# Design review: a minibinder against a cupin domain

The target is a bacterial cupin type-2 domain-containing protein: MNKQNLFHNIPGSLPAELLQTLAGNAQVRIERIVSRGHSSPEDFWYDQEQHEFVLLVQGEAELEFQNPAERLRLLAGDWLVIPARRRHRVVRTDMHQDTVWLAVFY

The starting design is a 91-residue minibinder: NREIRRLIREIQRLLQEIQDYLAERGQYLRRFPDPDPEVPEDENFEDFYEFFKLQYENLRNRFGNDRQILRILERIERALNRLLREIRRLQ

Predicted complex (target, then binder):
């Protein structure tokens, strides 16, 4: 068995968010996401076909949702399920440390 | 240094092609912030290589059976191999 750590193997340069599939099958995908101050471009909204369980493991972030409009600040340990087709964007991520997310798409 | 920067920009363009292809099919990945960013002169090119290598591996794992994406990935792989050789030449 090979143990891995979410805080290891993060490159010193992140010109964009780092996405890594950790595990999955035809129905479920588990990803590590690493942000280094990255945020969604202006007027960009995710509109995903799958539900997303997202846990913020380290750092801080703010999400914005549409229909209904809502903003949520996430701190380490916070999680939520973003329902399929719920439009959202990342307003900002921590400017002082890497933000490490664990996401499960199902 | 000039060839390294050219290769970095090439890899970024190829990654954007995959993103655009996936977005048209409703399989959206998070965007790169700038399709043609300038790499600062004192940046550690090995860190960029590591980032692109990981992104390549992720896309290969997720989409390696899509013929269109595979053709782009093969171009990325060749650019990555050349990039590593050029970086080592500077050392």
């Amino acid at each position: 068995m090979n143990k891995q750590n979410l805080f290891h193997n993060i490159p010193g340069s992140l010109p964009a968010e780092l996405l890594q599939t950790l595990a999955g099958n035809a129905q479920v995908r588990i990803e590590r996401i690493v942000s280094r101050g990255h945020s969604s471009p202006e007027d960009f909204w995710y509109d995903q076909e799958q539900h997303e369980f997202v846990l913020l493991v380290q750092g801080e972030a703010e999400l914005e949702f549409q229909n209904p409009a809502e903003r949520l600040r996430l701190l380490a340990g916070d999680w939520l399920v973003i329902p399929a087709r719920r439009r959202h964007r990342v307003v900002r991520t921590d400017m002082h440390q890497d933000t490490v997310w664990l996401a499960v798409f199902y | 240094n000039r060839e390294i920067r050219r290769l970095i920009r090439e890899i970024q363009r190829l990654l954007q092609e995959i993103q655009d292809y996936l977005a048209e099919r409703g399989q959206y990945l998070r965007r790169f912030p700038d399709p043609d960013p300038e790499v600062p002169e004192d940046e550690n090119f090995e860190d960029f290589y590591e980032f692109f290598k990981l992104q390549y591996e992720n896309l290969r794992n997720r989409f390696g059976n899509d013929r269109q994406i595979l053709r782009i990935l093969e171009r990325i792989e060749r650019a990555l191999n050349r990039l590593l050789r050029e970086i080592r030449r500077l050392q």

The site spans a target loop from P11 to E17, the strand after it from L18 to T21, and nearby R29, E31, I33, F44 and Y46. Binder helix 2 lies along that loop and strand, while a binder loop carrying Y28 and R30 reaches target F44 and Y46. All structures and outcomes here are computed rather than measured, with binding judged from each variant's predicted interface.

## Trial 1: P37Y

Binder P37, in a loop, has no lasting contact with the target. Predicted affinity after P37Y is maintained relative to the start, which remains the running best. The tyrosine rests against target P15, a common ring-on-proline pairing that seems to add little here.

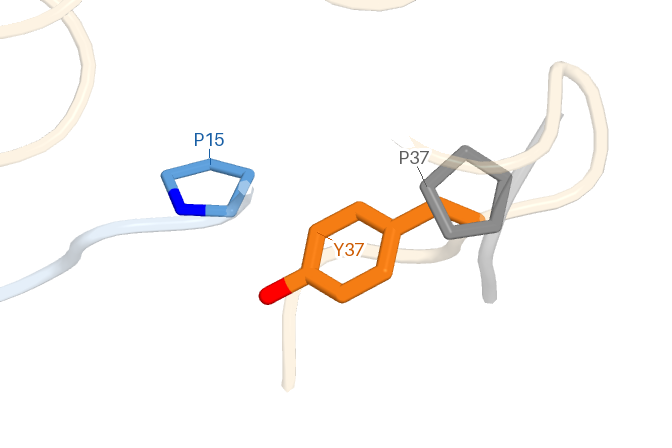
P37Y beside target P15, with the old side chain gray, the new one orange and the target blue. Dashes in these pictures mark polar contacts in a single prediction; the description keeps to bonds found in a majority of the models.

## Trial 2: L54Q

Binder L54, on helix 2, lies against target P11 and L18. Against the running best, L54Q likely ties on predicted binding. Glutamine keeps both contacts and hydrogen-bonds to the backbone of target N9, perhaps making up for its less hydrophobic surface. Leucine stays.

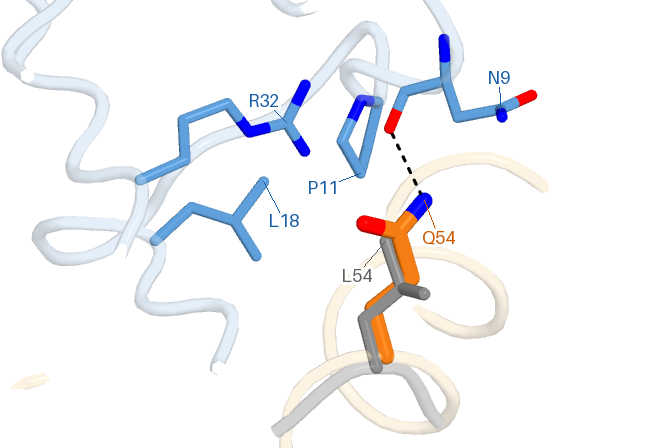
L54Q with target N9, P11 and L18.

## Trial 3: N58Y

Binder N58, further along helix 2, touches target L19 and hydrogen-bonds to the side chain and backbone of target T21. The way I see it, N58Y is a gain for predicted binding, and it is carried forward. Tyrosine gives up the T21 bonds, lies across target L19, Q20 and E31, and hydrogen-bonds to E31. The ring probably covers the strand better while placing its hydroxyl within reach of the carboxylate.

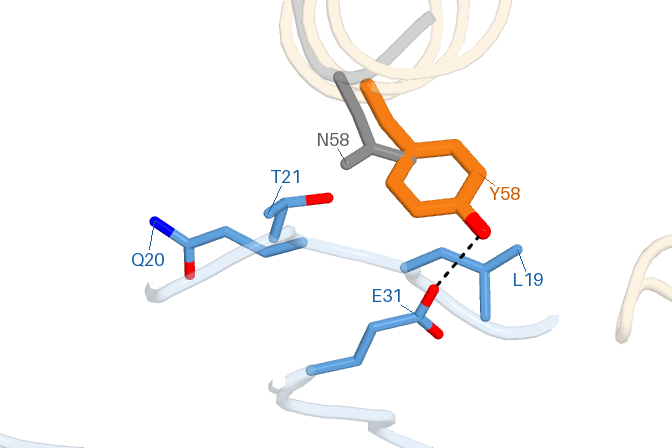
N58Y with target L19, Q20, T21 and E31.

## Trial 4: E43R and Y58T

Binder loop residue E43 hydrogen-bonds to target S13, and binder Y58 spans target L19, Q20 and E31. Once E43R and Y58T are introduced, the modelled interaction weakens sharply, and neither is kept. The arginine finds no stable partner, and the threonine reaches only target L19, touching it and bonding to its backbone. Both positions lose contacts, so the cost cannot be assigned to either.

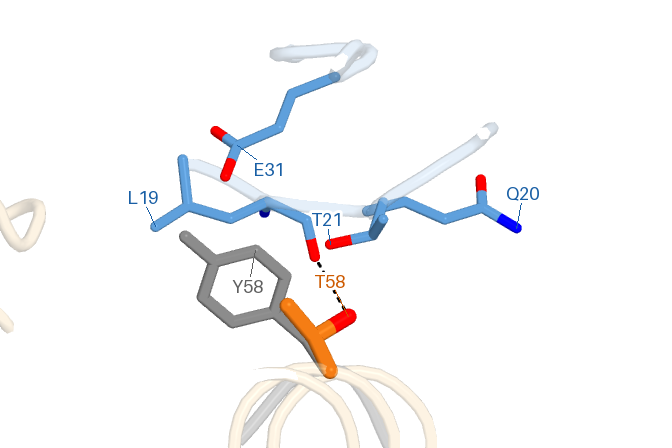
Y58T with target L19, Q20, T21 and E31.

## Trial 5: F32T

Binder loop residue F32 only grazes target A16. Predicted affinity following F32T stays about level with the running best, so phenylalanine remains. Threonine brushes target P41 and Y46, and the backbone of binder R31 gains a hydrogen bond to Y46. Position 32 appears peripheral with either side chain.

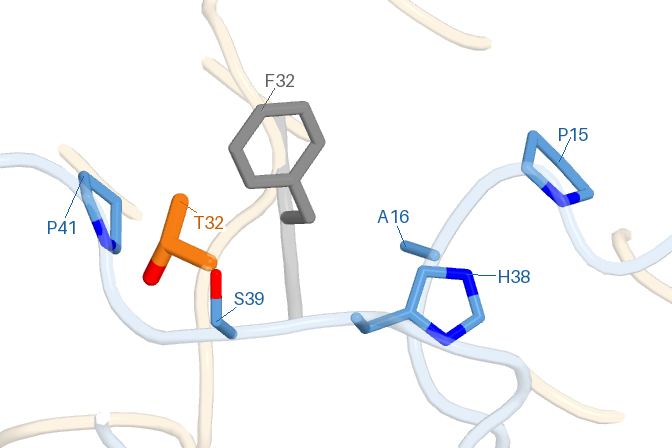
F32T with target P15, A16 and P41.

## Trial 6: F48L

Binder F48, on helix 2, sits against target S13 and P15. F48L is predicted to roughly tie with the running best on binding and is not adopted. Leucine touches the same residues, suggesting that this contact does not require an aromatic ring.

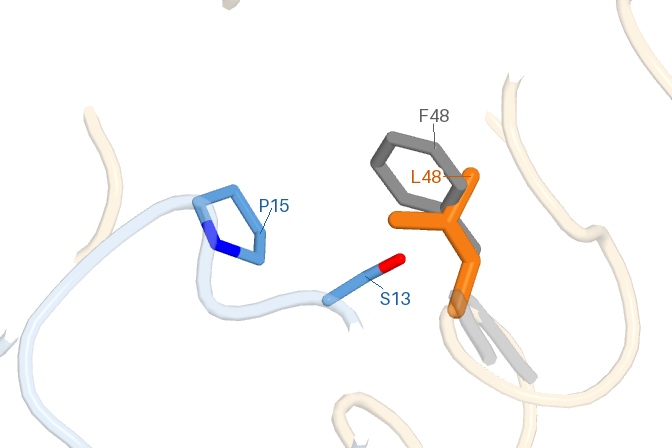
F48L with target S13 and P15.

## Trial 7: P37Y and F52Y

Neither P37 in the binder's loop nor F52 on its helix 2 holds a consistent target contact. I read P37Y with F52Y as a predicted gain for binding, and both join the running best. Binder Y37 meets target P15, binder Y52 lightly touches the same proline, and binder Q55 now leans on target L19.

P37Y alone makes little difference in trial 1, which hints at F52Y or the combination. However, that trial lacks N58Y, and F52Y is not tested alone.

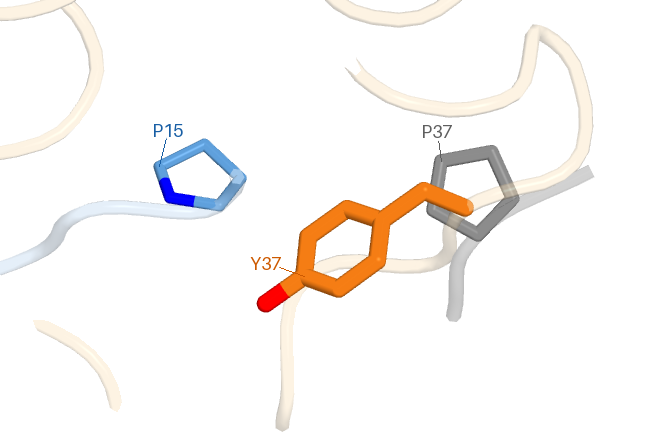
P37Y next to target P15.

## Trial 8: Y58V

Binder Y58 covers target L19 and Q20 and bonds to target E31. With Y58V in place, the predicted interaction weakens, so tyrosine stays. Valine still touches L19 and Q20, and binder L54 also reaches Q20, but the link to E31 is gone. Valine is probably too short, and its branching is also less suited to a helix.

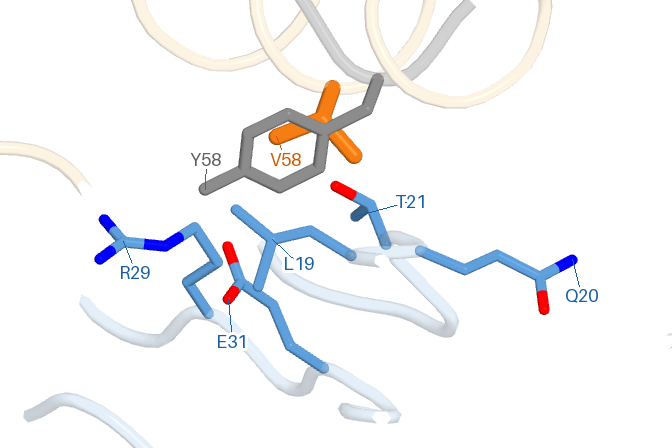
Y58V with target L19, Q20 and E31.

## Trial 9: L54W

Binder L54 contacts target P11 and L18. Relative to the running best, expected affinity decreases following L54W, and the change is dropped. Tryptophan leaves P11 and sits on target L18 and Q20, while binder Q55 loses its packing against target L18 and L19 and its bond to the L19 backbone. The bulky ring may push its neighbor off the strand.

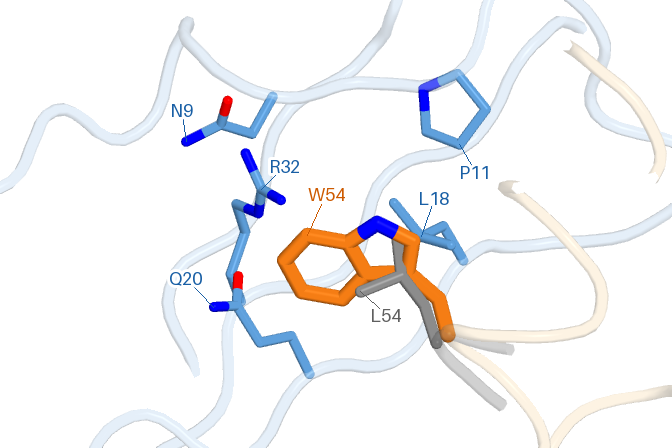
L54W with target P11, L18 and Q20.

## Trial 10: Y58R

Binder Y58 offers a ring to target L19 and Q20 and a hydroxyl to target E31. Against the running best, Y58R is predicted to lose heavily on binding and is set aside. Arginine keeps L19 and forms a salt bridge with E31, but Q20 passes to binder L54, and binder Q55 loses packing with target L18 and L19. A charge pair apparently cannot replace the ring, and nearby target R29 may disfavor another positive charge.

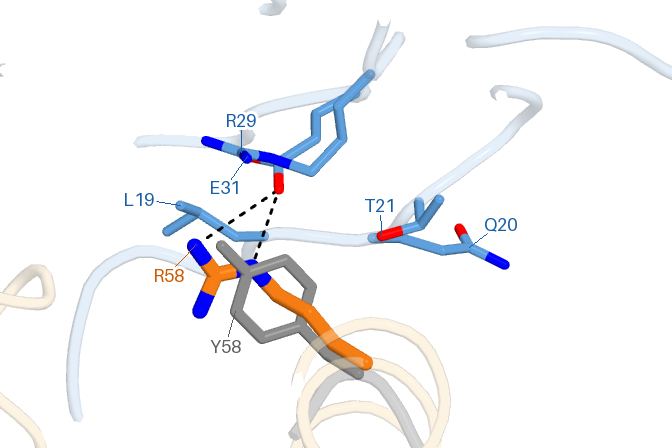
Y58R with target L19, Q20, R29 and E31.

## Trial 11: R62W

Binder R62, on helix 2, lies against target R29 despite their like charges. As I see it, R62W is a large loss for predicted binding, so arginine stays. Tryptophan still touches R29, but binder Q55 loses packing with target L18 and L19, and binder N61 leaves target T21. Binder R31 gains a salt bridge to target E17 and a hydrogen bond to target Y46. Poorer seating of the helix may outweigh both these gains and any relief of repulsion.

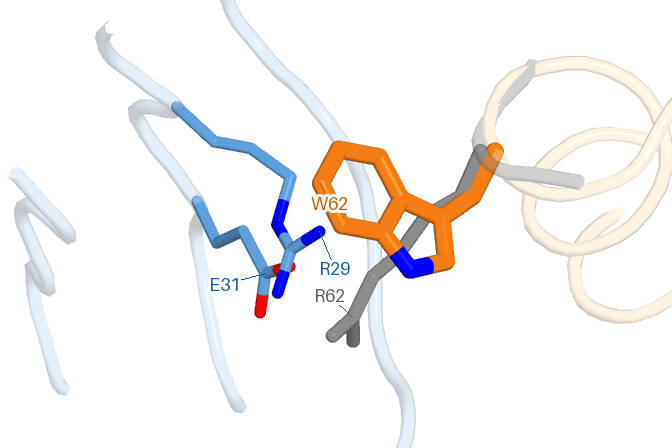
R62W with target R29 and E31.

## Trial 12: F51W

Binder F51, on helix 2, nestles among target P11, L14, P15, A16 and L18. Once F51W is introduced, the modelled interaction persists essentially unaltered, and the running best stands. Tryptophan keeps those contacts, adds target E17 and bonds to the backbone of A16 and E17. Elsewhere, binder R31 reaches target F44 and binder Y37 leaves target P15. These shifts may cancel out.

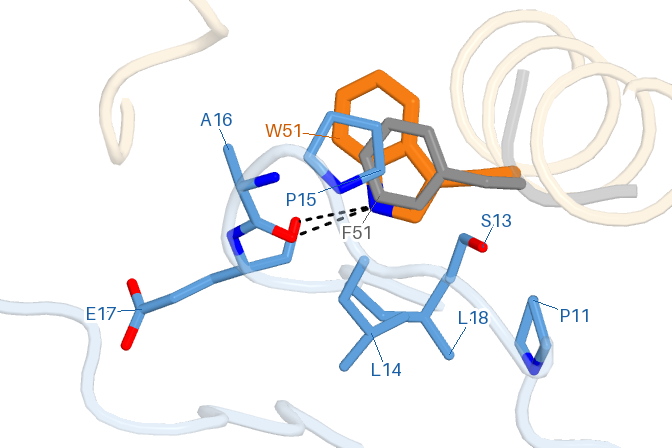
F51W with target P11, L14, P15, A16, E17 and L18.

## Trial 13: Y58A

Binder Y58 reaches across target L19 and Q20 to E31. Computed affinity following Y58A falls below that of the running best, and tyrosine is retained. Alanine touches only L19, with binder L54 picking up Q20. Alanine suits helices well, so the loss more likely reflects the missing ring and hydroxyl.

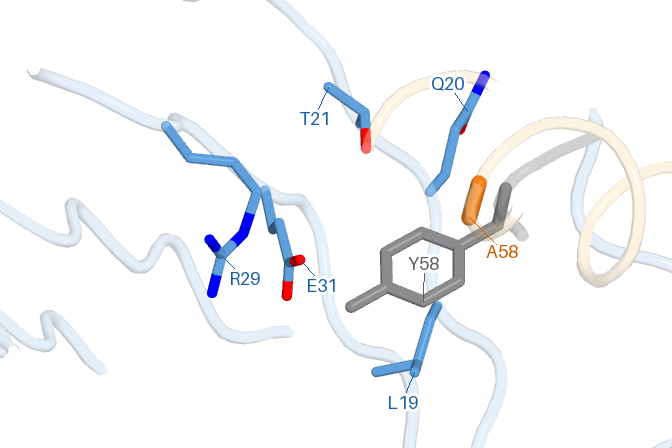
Y58A with target L19, Q20 and E31.

## Trial 14: R31G

Binder loop residue R31 rests on target P41. Against the running best, R31G likely wins on predicted binding, and it is carried forward. Glycine only skims target A16, E17 and L19, but contacts appear elsewhere: binder Q19 meets target F44, binder Q27 meets target E49, and the backbone of binder G26 bonds to target R85.

In exchange, binder R30 leaves target L19, and binder Q55 loses its contact with target L18 and its bond to the L19 backbone. Glycine's flexibility may let the loop settle into a better overall fit.

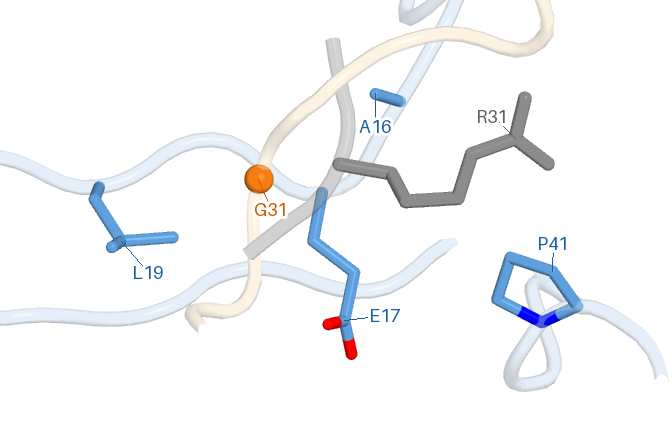
R31G with target A16, E17, L19 and P41.

## Trial 15: E50Q and F51A

On helix 2, binder E50 touches target P11, and binder F51 contacts target P11, L14, P15, A16 and L18. To my eye, E50Q with F51A is a non-event for predicted binding, and neither is adopted. Glutamine keeps P11, while alanine retains only P11 and P15. The contacts do not explain why losing so much packing costs so little.

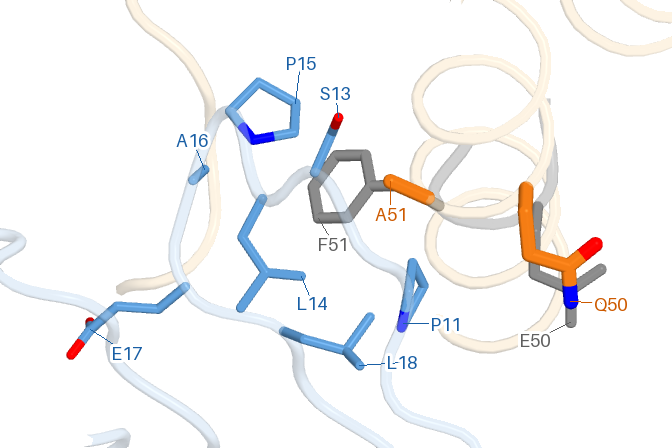
F51A and E50Q with target P11, L14, P15, A16 and L18.

## Trial 16: F51V and R62Q

Binder F51 sits along the target stretch from P11 to L18, and binder R62 adjoins target R29. Once F51V and R62Q are introduced, the predicted interaction weakens, and both are dropped. Valine keeps target P11 and P15, glutamine stays against R29, and binder R30 regains target L19. The tolerance at position 51 makes R62Q the likelier cause, though no variant isolates it.

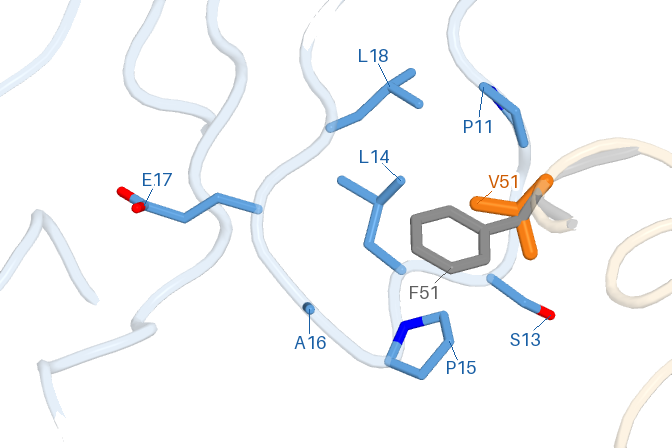
F51V with target P11, L14, P15, A16 and L18.

## Trial 17: R30L and F32R

In the binder's loop, R30 forms a salt bridge with target E17 and lies against target I33, Y46 and W101, while binder F32 grazes target A16. Predicted affinity following R30L and F32R drops far below the running best, which stands. Leucine touches only target L19, and the new arginine meets target S39. The contacts with target F44, E49 and R85 gained in trial 14 disappear, although binder Q55 recovers its bond to the L19 backbone. Losing R30 plausibly unseats the loop, but F32R may contribute.

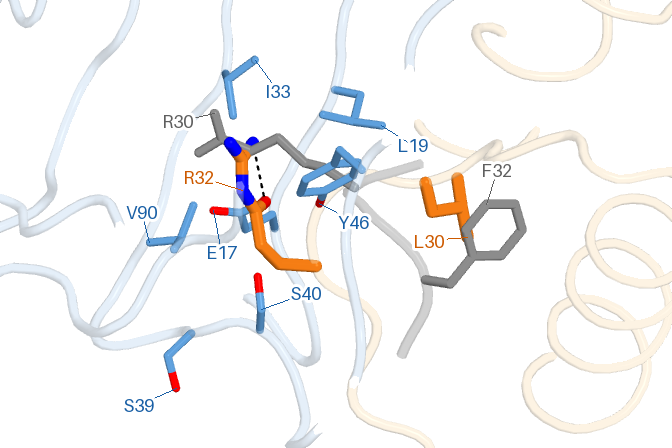
R30L and F32R with target E17, L19, I33, S39 and Y46.

## Trial 18: F51T

The ring of binder F51 touches target P11, L14, P15, A16 and L18. Against the running best, F51T likely ties on modelled binding, so phenylalanine stays. Threonine keeps P11 and bonds to the backbone of target S13, while binder R30 loses target W101. The new bond may compensate, though the result with alanine suggests the ring is simply dispensable.

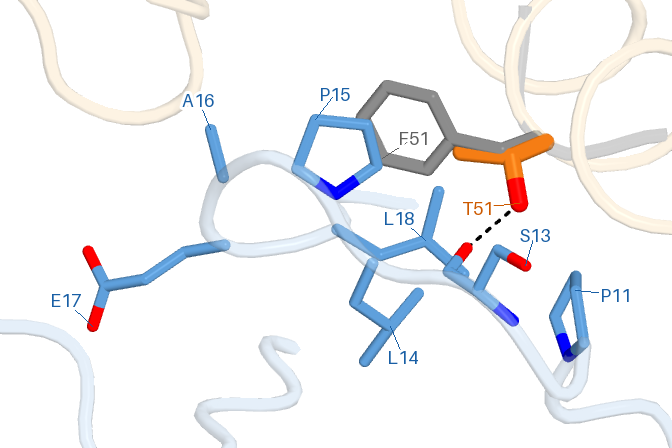
F51T with target P11, S13, P15 and L18.

## The design with R31G, P37Y, F52Y and N58Y

The overall best is the design from trial 14: NREIRRLIREIQRLLQEIQDYLAERGQYLRGFPDPDYEVPEDENFEDFYEFYKLQYEYLRNRFGNDRQILRILERIERALNRLLREIRRLQ

It is predicted to bind far better than the start, and its interface is modelled with confidence.

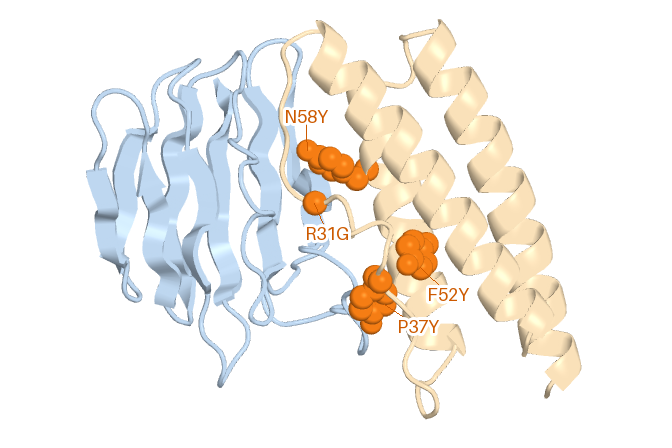
The final complex, with the target pale blue, the binder pale orange and the side chains that differ from the start as orange spheres.

## What this target wants from a binder

The predictions most clearly favor tyrosine at binder position 58, where a ring covers target L19 and Q20 and a hydroxyl reaches target E31. Asparagine, valine and alanine fare worse, and arginine much worse. On the same helix, they favor arginine at 62, despite the neighboring target R29, and a medium-sized leucine or glutamine at 54. Tryptophan is best avoided at both.

In the binder's loop, they favor glycine over arginine at 31. They also support keeping binder R30 against target E17, I33 and Y46, although that evidence comes from a paired change. Tyrosines at binder positions 37 and 52 are favored together, near target P15.

Other binder positions look more forgiving: 32 accepts threonine, 48 accepts leucine, and 51 accepts tryptophan, threonine or, alongside E50Q, alanine. Many contacts need not make a residue essential, and a new salt bridge need not improve predicted binding, so each change is best judged together with what happens to its neighbors.